# Fitting a helical minibinder to a cold-shock domain

A histidine sits beside two phenylalanines on the strands of our target, a cold-shock domain (CSD) protein from Fructilactobacillus. An 85-residue minibinder lays its third helix across this surface.

The target sequence, which may be one domain of the protein: MEGKIKSYDNSRGFGYIVDPEGNDVFMHITGIISGTPKAIQVGDVVKFVKAKGEQGFQAAKIELAR

The starting binder: SEEFKEELLEIIEELREAGMPSEYFENAEAILEQGLEGIAMFARSLIVQLRVLLEEGVSEEQRRAYKRVKRRLRRFLRRVRAALQ

Predicted structure:
């Protein structure tokens, strides 16, 4: 699915994606598989797999869509 | 926390040897310098990434290795969390 980066704490390596339904999905730097440096910015459009995490959903296989 | 960091790095190397794509670890290891909470979050996230890879299908060799390392990560995470208390 696609979503948009809502927040990213670059120093700690985590943040949130807003999915197509408007829900926040946790993301961690270890879920980002883009070939460029993991220079995620707020507002970036990403493709990802939504998976069950400990405290809700977590994004996996995160790639910049553009 | 240096001991936990070194153990997590060993686990990461086991994943690399099993064929997990290096993109999962690019620039991520610098986060491990940030203490036990960062180490716990890193381990917790890897468990999720491994589950997704296993669900999508991998070779039987990778499946065995990923399942073994996922169990190791769960035990490791429990120990890190105990140390945070």
């Amino acid at each position: 699915m696609e979503g948009k980066i809502k927040s990213y704490d670059n120093s700690r390596g985590f943040g949130y994606i807003v999915d197509p339904e408007g829900n926040d999905v946790f993301m961690h730097i270890t879920g980002i598989i883009s070939g460029t440096p993991k220079a995620i910015q707020v507002g970036d459009v990403v493709k990802f797999v939504k998976a069950k995490g400990e405290q809700g959903f977590q994004a996996a296989k995160i790639e910049l869509a553009r | 926390s240096e001991e936990f960091k070194e153990e997590l790095l060993e686990i990461i190397e086991e994943l690399r040897e099993a064929g997990m794509p290096s993109e999962y670890f690019e620039n991520a290891e610098a986060i491990l310098e940030q203490g036990l909470e960062g180490i716990a979050m890193f381990a917790r996230s890897l468990i999720v990434q491994l589950r997704v890879l296993l669900e999508e299908g991998v070779s039987e060799e990778q499946r065995r290795a990923y399942k073994r390392v996922k169990r190791r990560l769960r035990r490791f995470l429990r120990r890190v969390r105990a140390a945070l208390q």

All structures and changes in binding here are computed predictions, not laboratory measurements. Each design is made from and compared with the incumbent, the best binder so far, and edits always refer to binder residues.

## Helix 3 and the patch around target A60

The first design is Q34→N + V52→D. Binder Q34, in helix 2, hydrogen-bonds to the backbone of target S11, while V52, in helix 3, rests against target A60 and K61. The pair is predicted to weaken binding greatly, and the variant cannot be placed reliably on the target. A charge against alanine may be costly, or the shorter amide may miss its partner, but the effects cannot be separated.

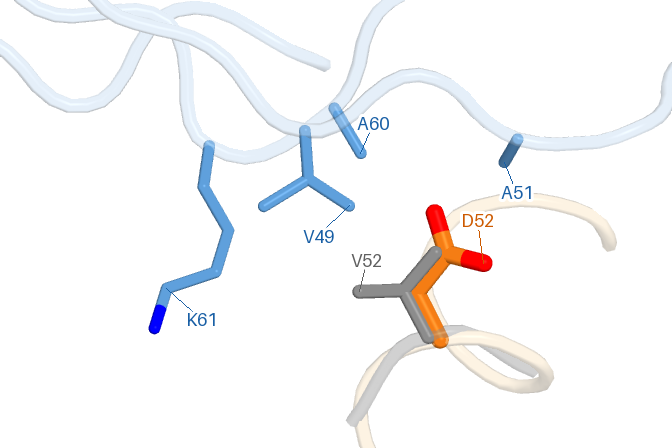
V52→D overlaid on the incumbent's pose near target A51, A60 and K61, with the old side chain gray, the new one orange and target residues blue. Here and below, any dashes link polar atoms that lie close in one sampled model; some don't hold up in repeat predictions, and the text doesn't count them.

V52→E changes only the valine that touches target A60 and K61. This variant is predicted to engage the target far less strongly than the incumbent, and again no trustworthy pose emerges. A nearby lysine might seem to invite an acid, but its stem is hydrocarbon, and together with the alanine it probably favors a nonpolar partner.

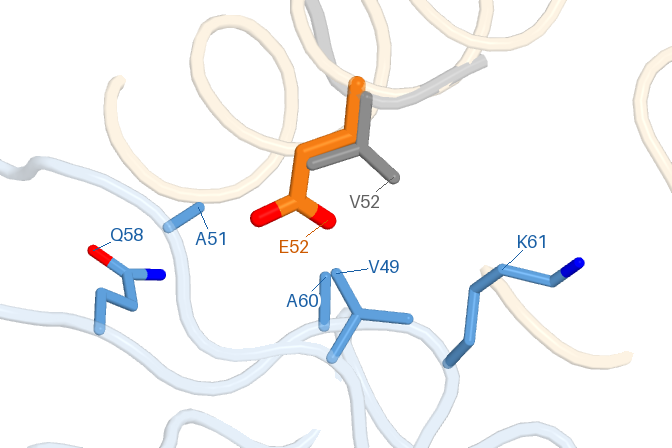
V52→E overlaid on the incumbent's pose near target A51, A60 and K61.

One turn back, Q49→E alters a glutamine lying against target T30, G31 and A60. Predicted binding goes down. The glutamate gains a hydrogen bond to the backbone of target K61 but leaves target T30, which also loses its hydrogen bond from binder S45. The new bond probably does not repay the cost of drawing a charge out of water.

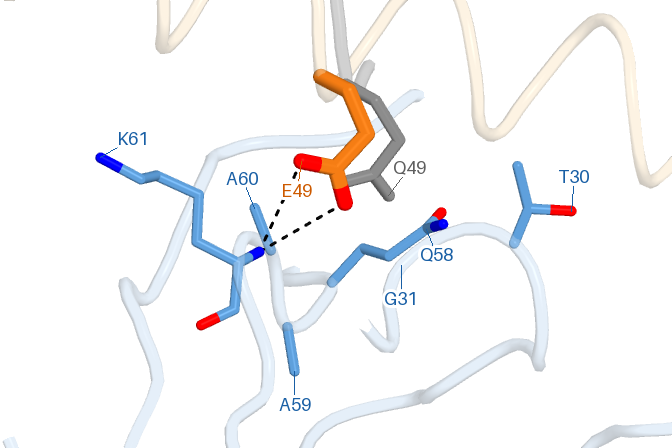
Q49→E among target T30, G31, A60 and K61.

Consider V52→P, again at the valine on target A60 and K61, which worsens modelled binding sharply. Proline only grazes the patch, and binder R44 stops packing against target E54. Although nonpolar, proline lacks the backbone NH a helix needs, so it may distort the binding face. The starting binder remains the incumbent.

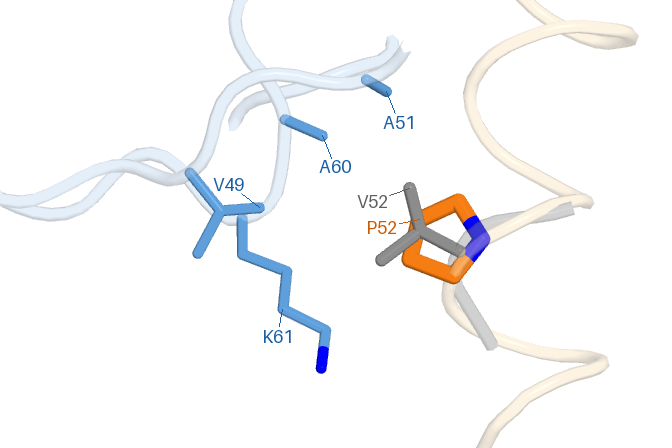
V52→P beside target A51, A60 and K61.

## Around target H28 and R12

F25→Y + S45→G changes a helix 2 residue with no lasting target contact and a helix 3 serine that touches target H28 and hydrogen-bonds to target T30 and Q58. The variant is predicted to bind less strongly than the incumbent. Binder Y25 finds no stable partner, and G45 scarcely reaches the target. Losing the serine hydroxyl is a plausible cause, as is glycine's tendency to loosen helices, though neither edit is tested alone.

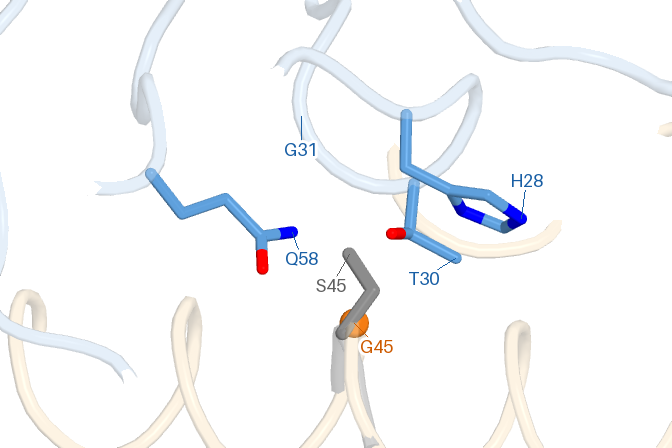
S45→G near target H28, T30 and Q58.

M41→A shortens the helix 3 methionine that spans target F14, F26 and H28. Computed binding falls. Alanine keeps only a faint contact with the histidine. Aromatic faces offer a broad nonpolar surface, and a methyl group is probably too small to cover it.

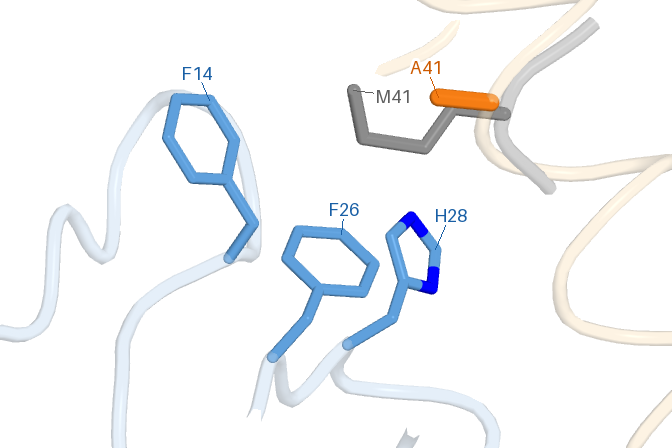
M41→A opposite target F14, F26 and H28.

In helix 2, consider A28→L + I31→Q, where the alanine brushes target I29 and T30 and the isoleucine leans on target R12. The pair is expected to worsen binding. Binder L28 holds no consistent contact, while Q31 touches target I29 and hydrogen-bonds to the backbone of target S11 and R12. These contacts do not readily explain the loss, a reminder that added hydrogen bonds guarantee nothing.

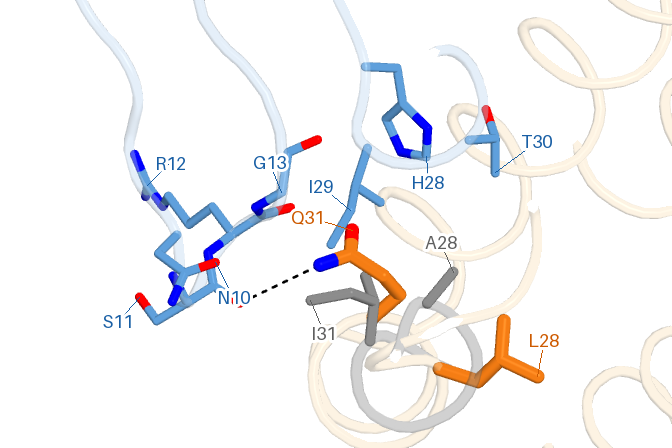
A28→L + I31→Q near target S11, R12, I29 and T30.

## Beside target K52 and Q58

R51→P replaces a helix 3 arginine that hydrogen-bonds to the backbone of target K52. This variant engages the target less strongly than the incumbent in the prediction. Proline makes no sustained contact, and packing is lost elsewhere, including binder R44 on target E54 and binder Q49 on target G31. The missing bond and a strained helix may both contribute.

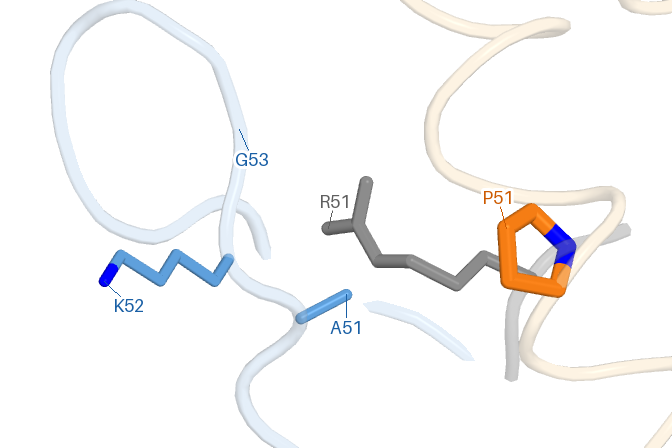
R51→P beside target A51, K52 and G53.

V48→H puts a ring in place of the helix 3 valine that sits against target Q58. Predicted binding drops steeply. With no dependable pose, there are no new contacts to inspect, but a rigid, polar ring may fit poorly where an aliphatic group lay. The incumbent is still the starting binder.

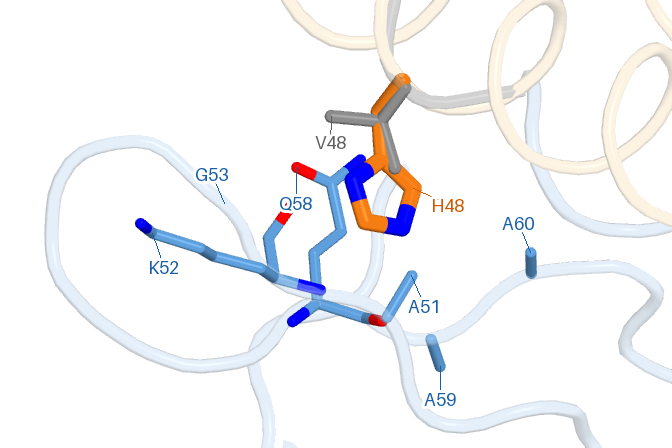
V48→H overlaid on the incumbent's pose near target A51, G53 and Q58.

## Over target T30

Consider F42→Y, which adds a hydroxyl to the helix 3 ring resting on target H28 and T30. It leaves predicted binding about where it was. Tyrosine keeps the same partners, suggesting that the hydroxyl finds room without adding much. Elsewhere, binder E26 meets target P37 and binder I31 meets target I29, to no evident benefit.

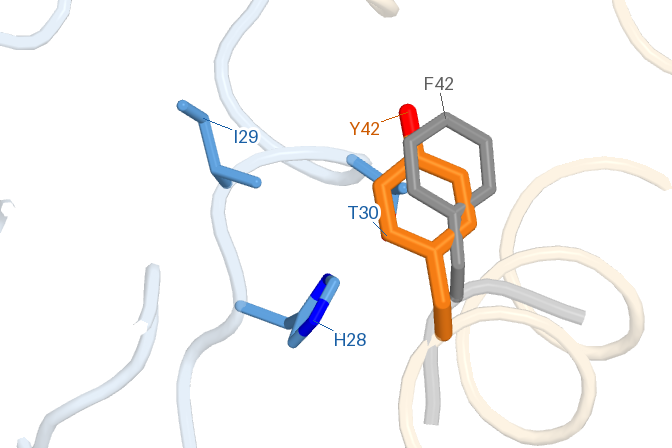
F42→Y against target H28, I29 and T30.

Q49→I returns to the glutamine on target T30, G31 and A60. The variant is modelled to bind about as strongly as the incumbent, and isoleucine covers the same residues. Set beside the glutamate result, this suggests that the position needs uncharged packing more than it needs an amide. Neither this edit nor F42→Y is carried forward.

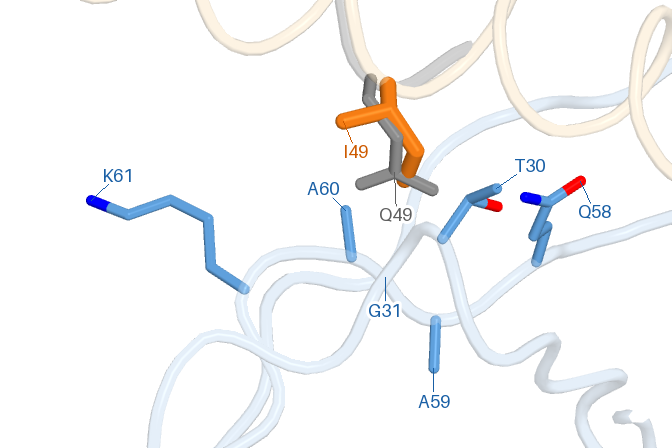
Q49→I among target T30, G31 and A60.

## The target loops at R12 and I33

P21→F + G38→D changes a loop proline and a helix 3 glycine, neither in regular contact with the target. Predicted binding goes up, and this design becomes the incumbent. Binder D38 forms a salt bridge with target R12, while F21 lightly brushes target I33. Binder Y24 and I31 pick up target I29, E23 and Y24 give up packing on target I33, and binder S45 loses its hydrogen bond to target T30. The salt bridge is an attractive explanation, since an exposed arginine can pair with an acid while both stay partly hydrated, but the credit belongs to the edits jointly.

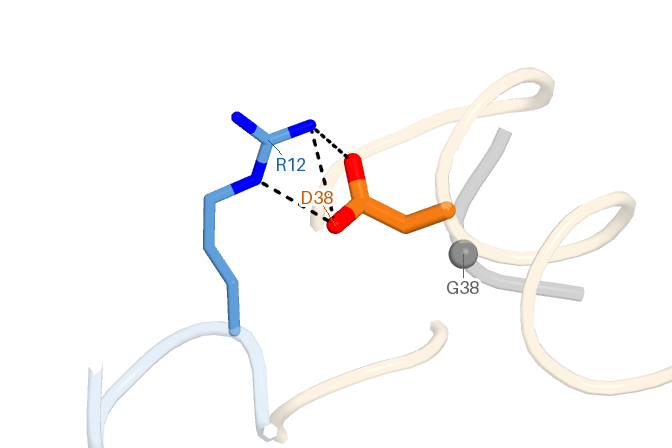
G38→D facing target R12.

With those edits in place, consider E23→P, at a loop residue that skims target G35, T36 and P37. It leaves computed binding essentially unchanged and is not kept. Proline settles along target I32, I33, S34 and G35. A loop probably accepts its constrained backbone more easily than helix 3 does, though the contacts do not explain why the added packing brings no gain.

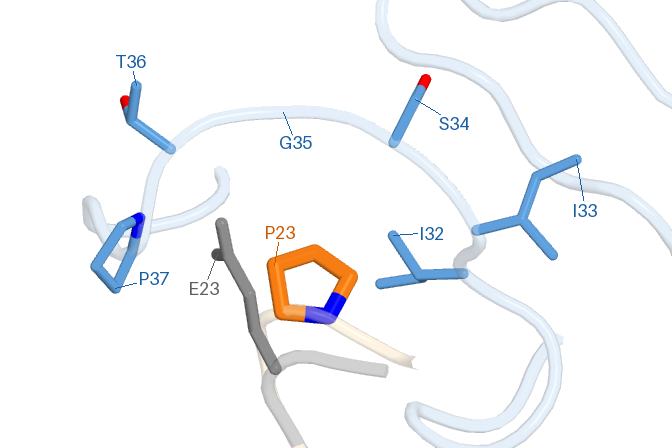
E23→P alongside the target stretch from I32 to P37.

## The face of helix 3

F42→L + V48→E replaces the ring on target H28 and T30 and the valine on target Q58. The variant is predicted to engage the target much less strongly than the incumbent. Yet binder L42 keeps the ring's partners, and E48 touches target G53 and Q58. Partly burying an acid near target E54 could be costly, as could losing aromatic packing, and this design cannot tell us which matters more.

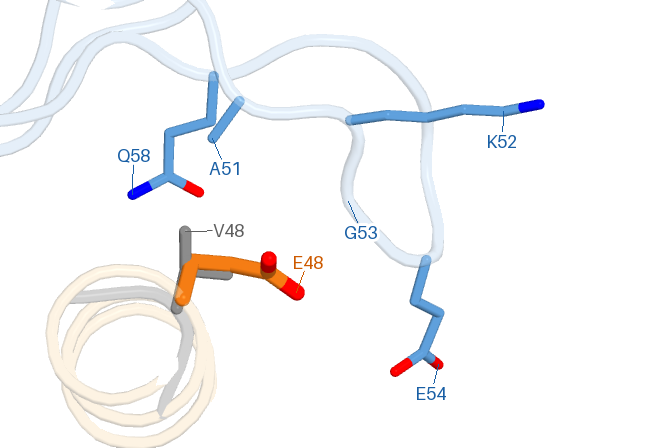
V48→E near target G53, E54 and Q58.

M41→L offers a branched side chain where methionine lies over target F14, F26 and H28. Predicted binding stays roughly put, so the incumbent stands. Unlike alanine, leucine reaches the whole aromatic patch, which suggests that nonpolar coverage matters more than the sulfur.

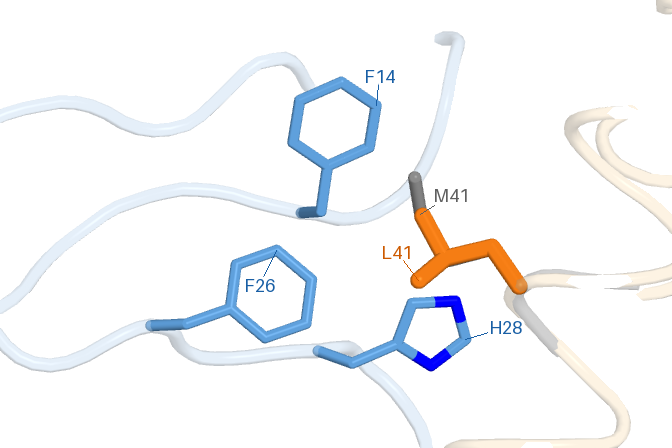
M41→L opposite target F14, F26 and H28.

Now consider M41→F + E56→Q, which changes that same methionine and a glutamate that packs against target K61 and forms a salt bridge with it. The pair worsens modelled binding. Binder F41 only glances off target H28, and Q56 holds the lysine by a hydrogen bond. The stiff ring may be unable to settle where aliphatic chains do, but the lost charge pair could also be responsible.

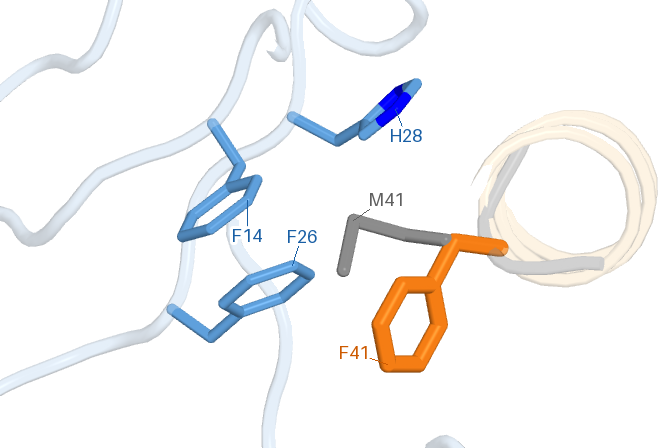
M41→F opposite target F14, F26 and H28.

V48→L + V52→I enlarges the valine on target Q58 and the one on target A60 and K61. The variant is expected to bind about as strongly as the incumbent and is not adopted. Both side chains keep their partners and also reach target A51. These positions seem to have room for an extra carbon when the side chain stays aliphatic.

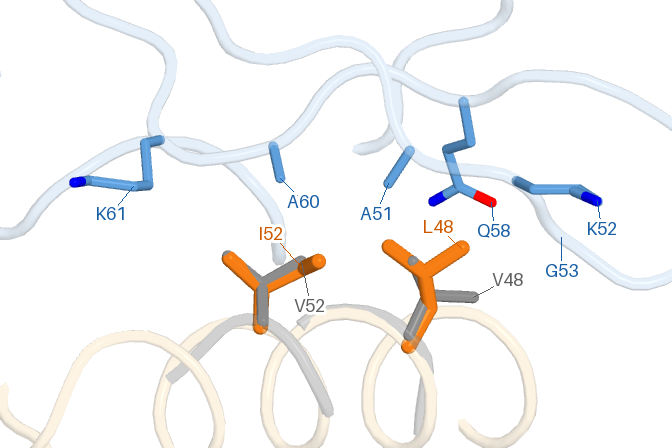
V48→L + V52→I near target A51, Q58, A60 and K61.

## Helix 2 beside target I29

N27→E lengthens and charges a helix 2 residue that rests on target I29. Predicted binding rises, making this design the incumbent. Glutamate keeps that contact and also lies against target K38. Longer reach and attraction to the lysine's positive charge are plausible reasons, although the model shows packing rather than a salt bridge.

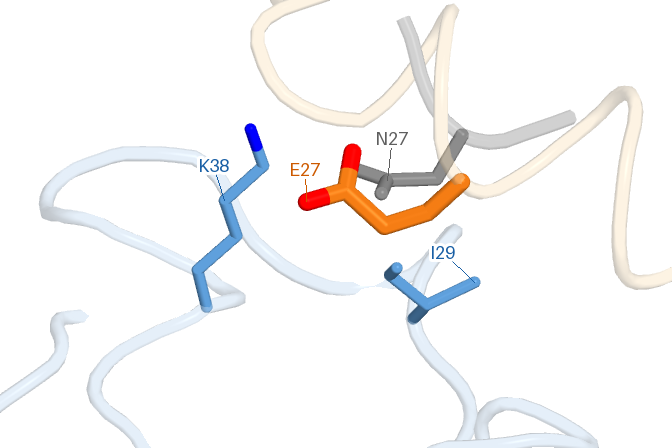
N27→E beside target I29 and K38.

## The whole interface

The best design overall carries P21→F + N27→E + G38→D. It is predicted to bind far better than the starting binder, in a confidently modelled complex where binder F21 now rests on target I32 and I33.

Its sequence: SEEFKEELLEIIEELREAGMFSEYFEEAEAILEQGLEDIAMFARSLIVQLRVLLEEGVSEEQRRAYKRVKRRLRRFLRRVRAALQ

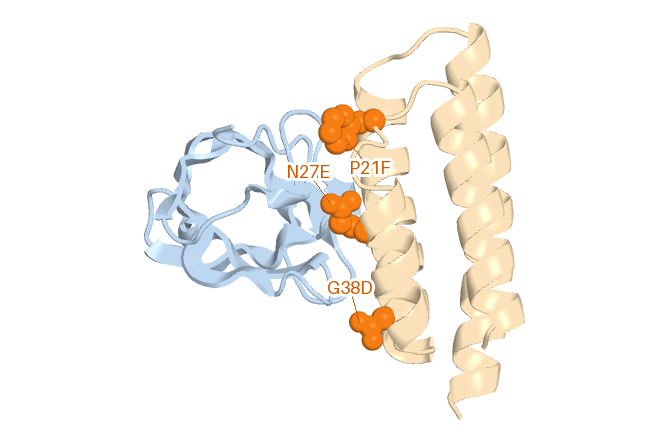
The final complex, with the target pale blue, the binder pale orange and side chains that differ from the start shown as orange spheres.

The predictions favor an intact helix 3 with an uncharged central face. Binder position 41 suits methionine or leucine over target F14, F26 and H28, and position 42 suits phenylalanine or tyrosine on target H28 and T30. Binder S45 appears worth keeping for its hydrogen bond to target Q58, and binder position 49 accepts glutamine or isoleucine. Binder positions 48 and 52 favor branched aliphatic side chains against target Q58, A60 and K61.

Charges are favored around the rim, where they have partners: binder D38 with target R12, E27 near target K38, E56 with target K61, R81 with target E54, and R51 on the backbone of target K52. Of the added acids, only binder E27 shows a predicted gain on its own.

The predictions argue against acids at binder positions 49 and 52, histidine at 48, alanine at 41, and proline at 51 or 52. With less certainty, because the evidence comes from paired edits, they also discourage glutamate at binder position 48, glycine at 45 and phenylalanine at 41.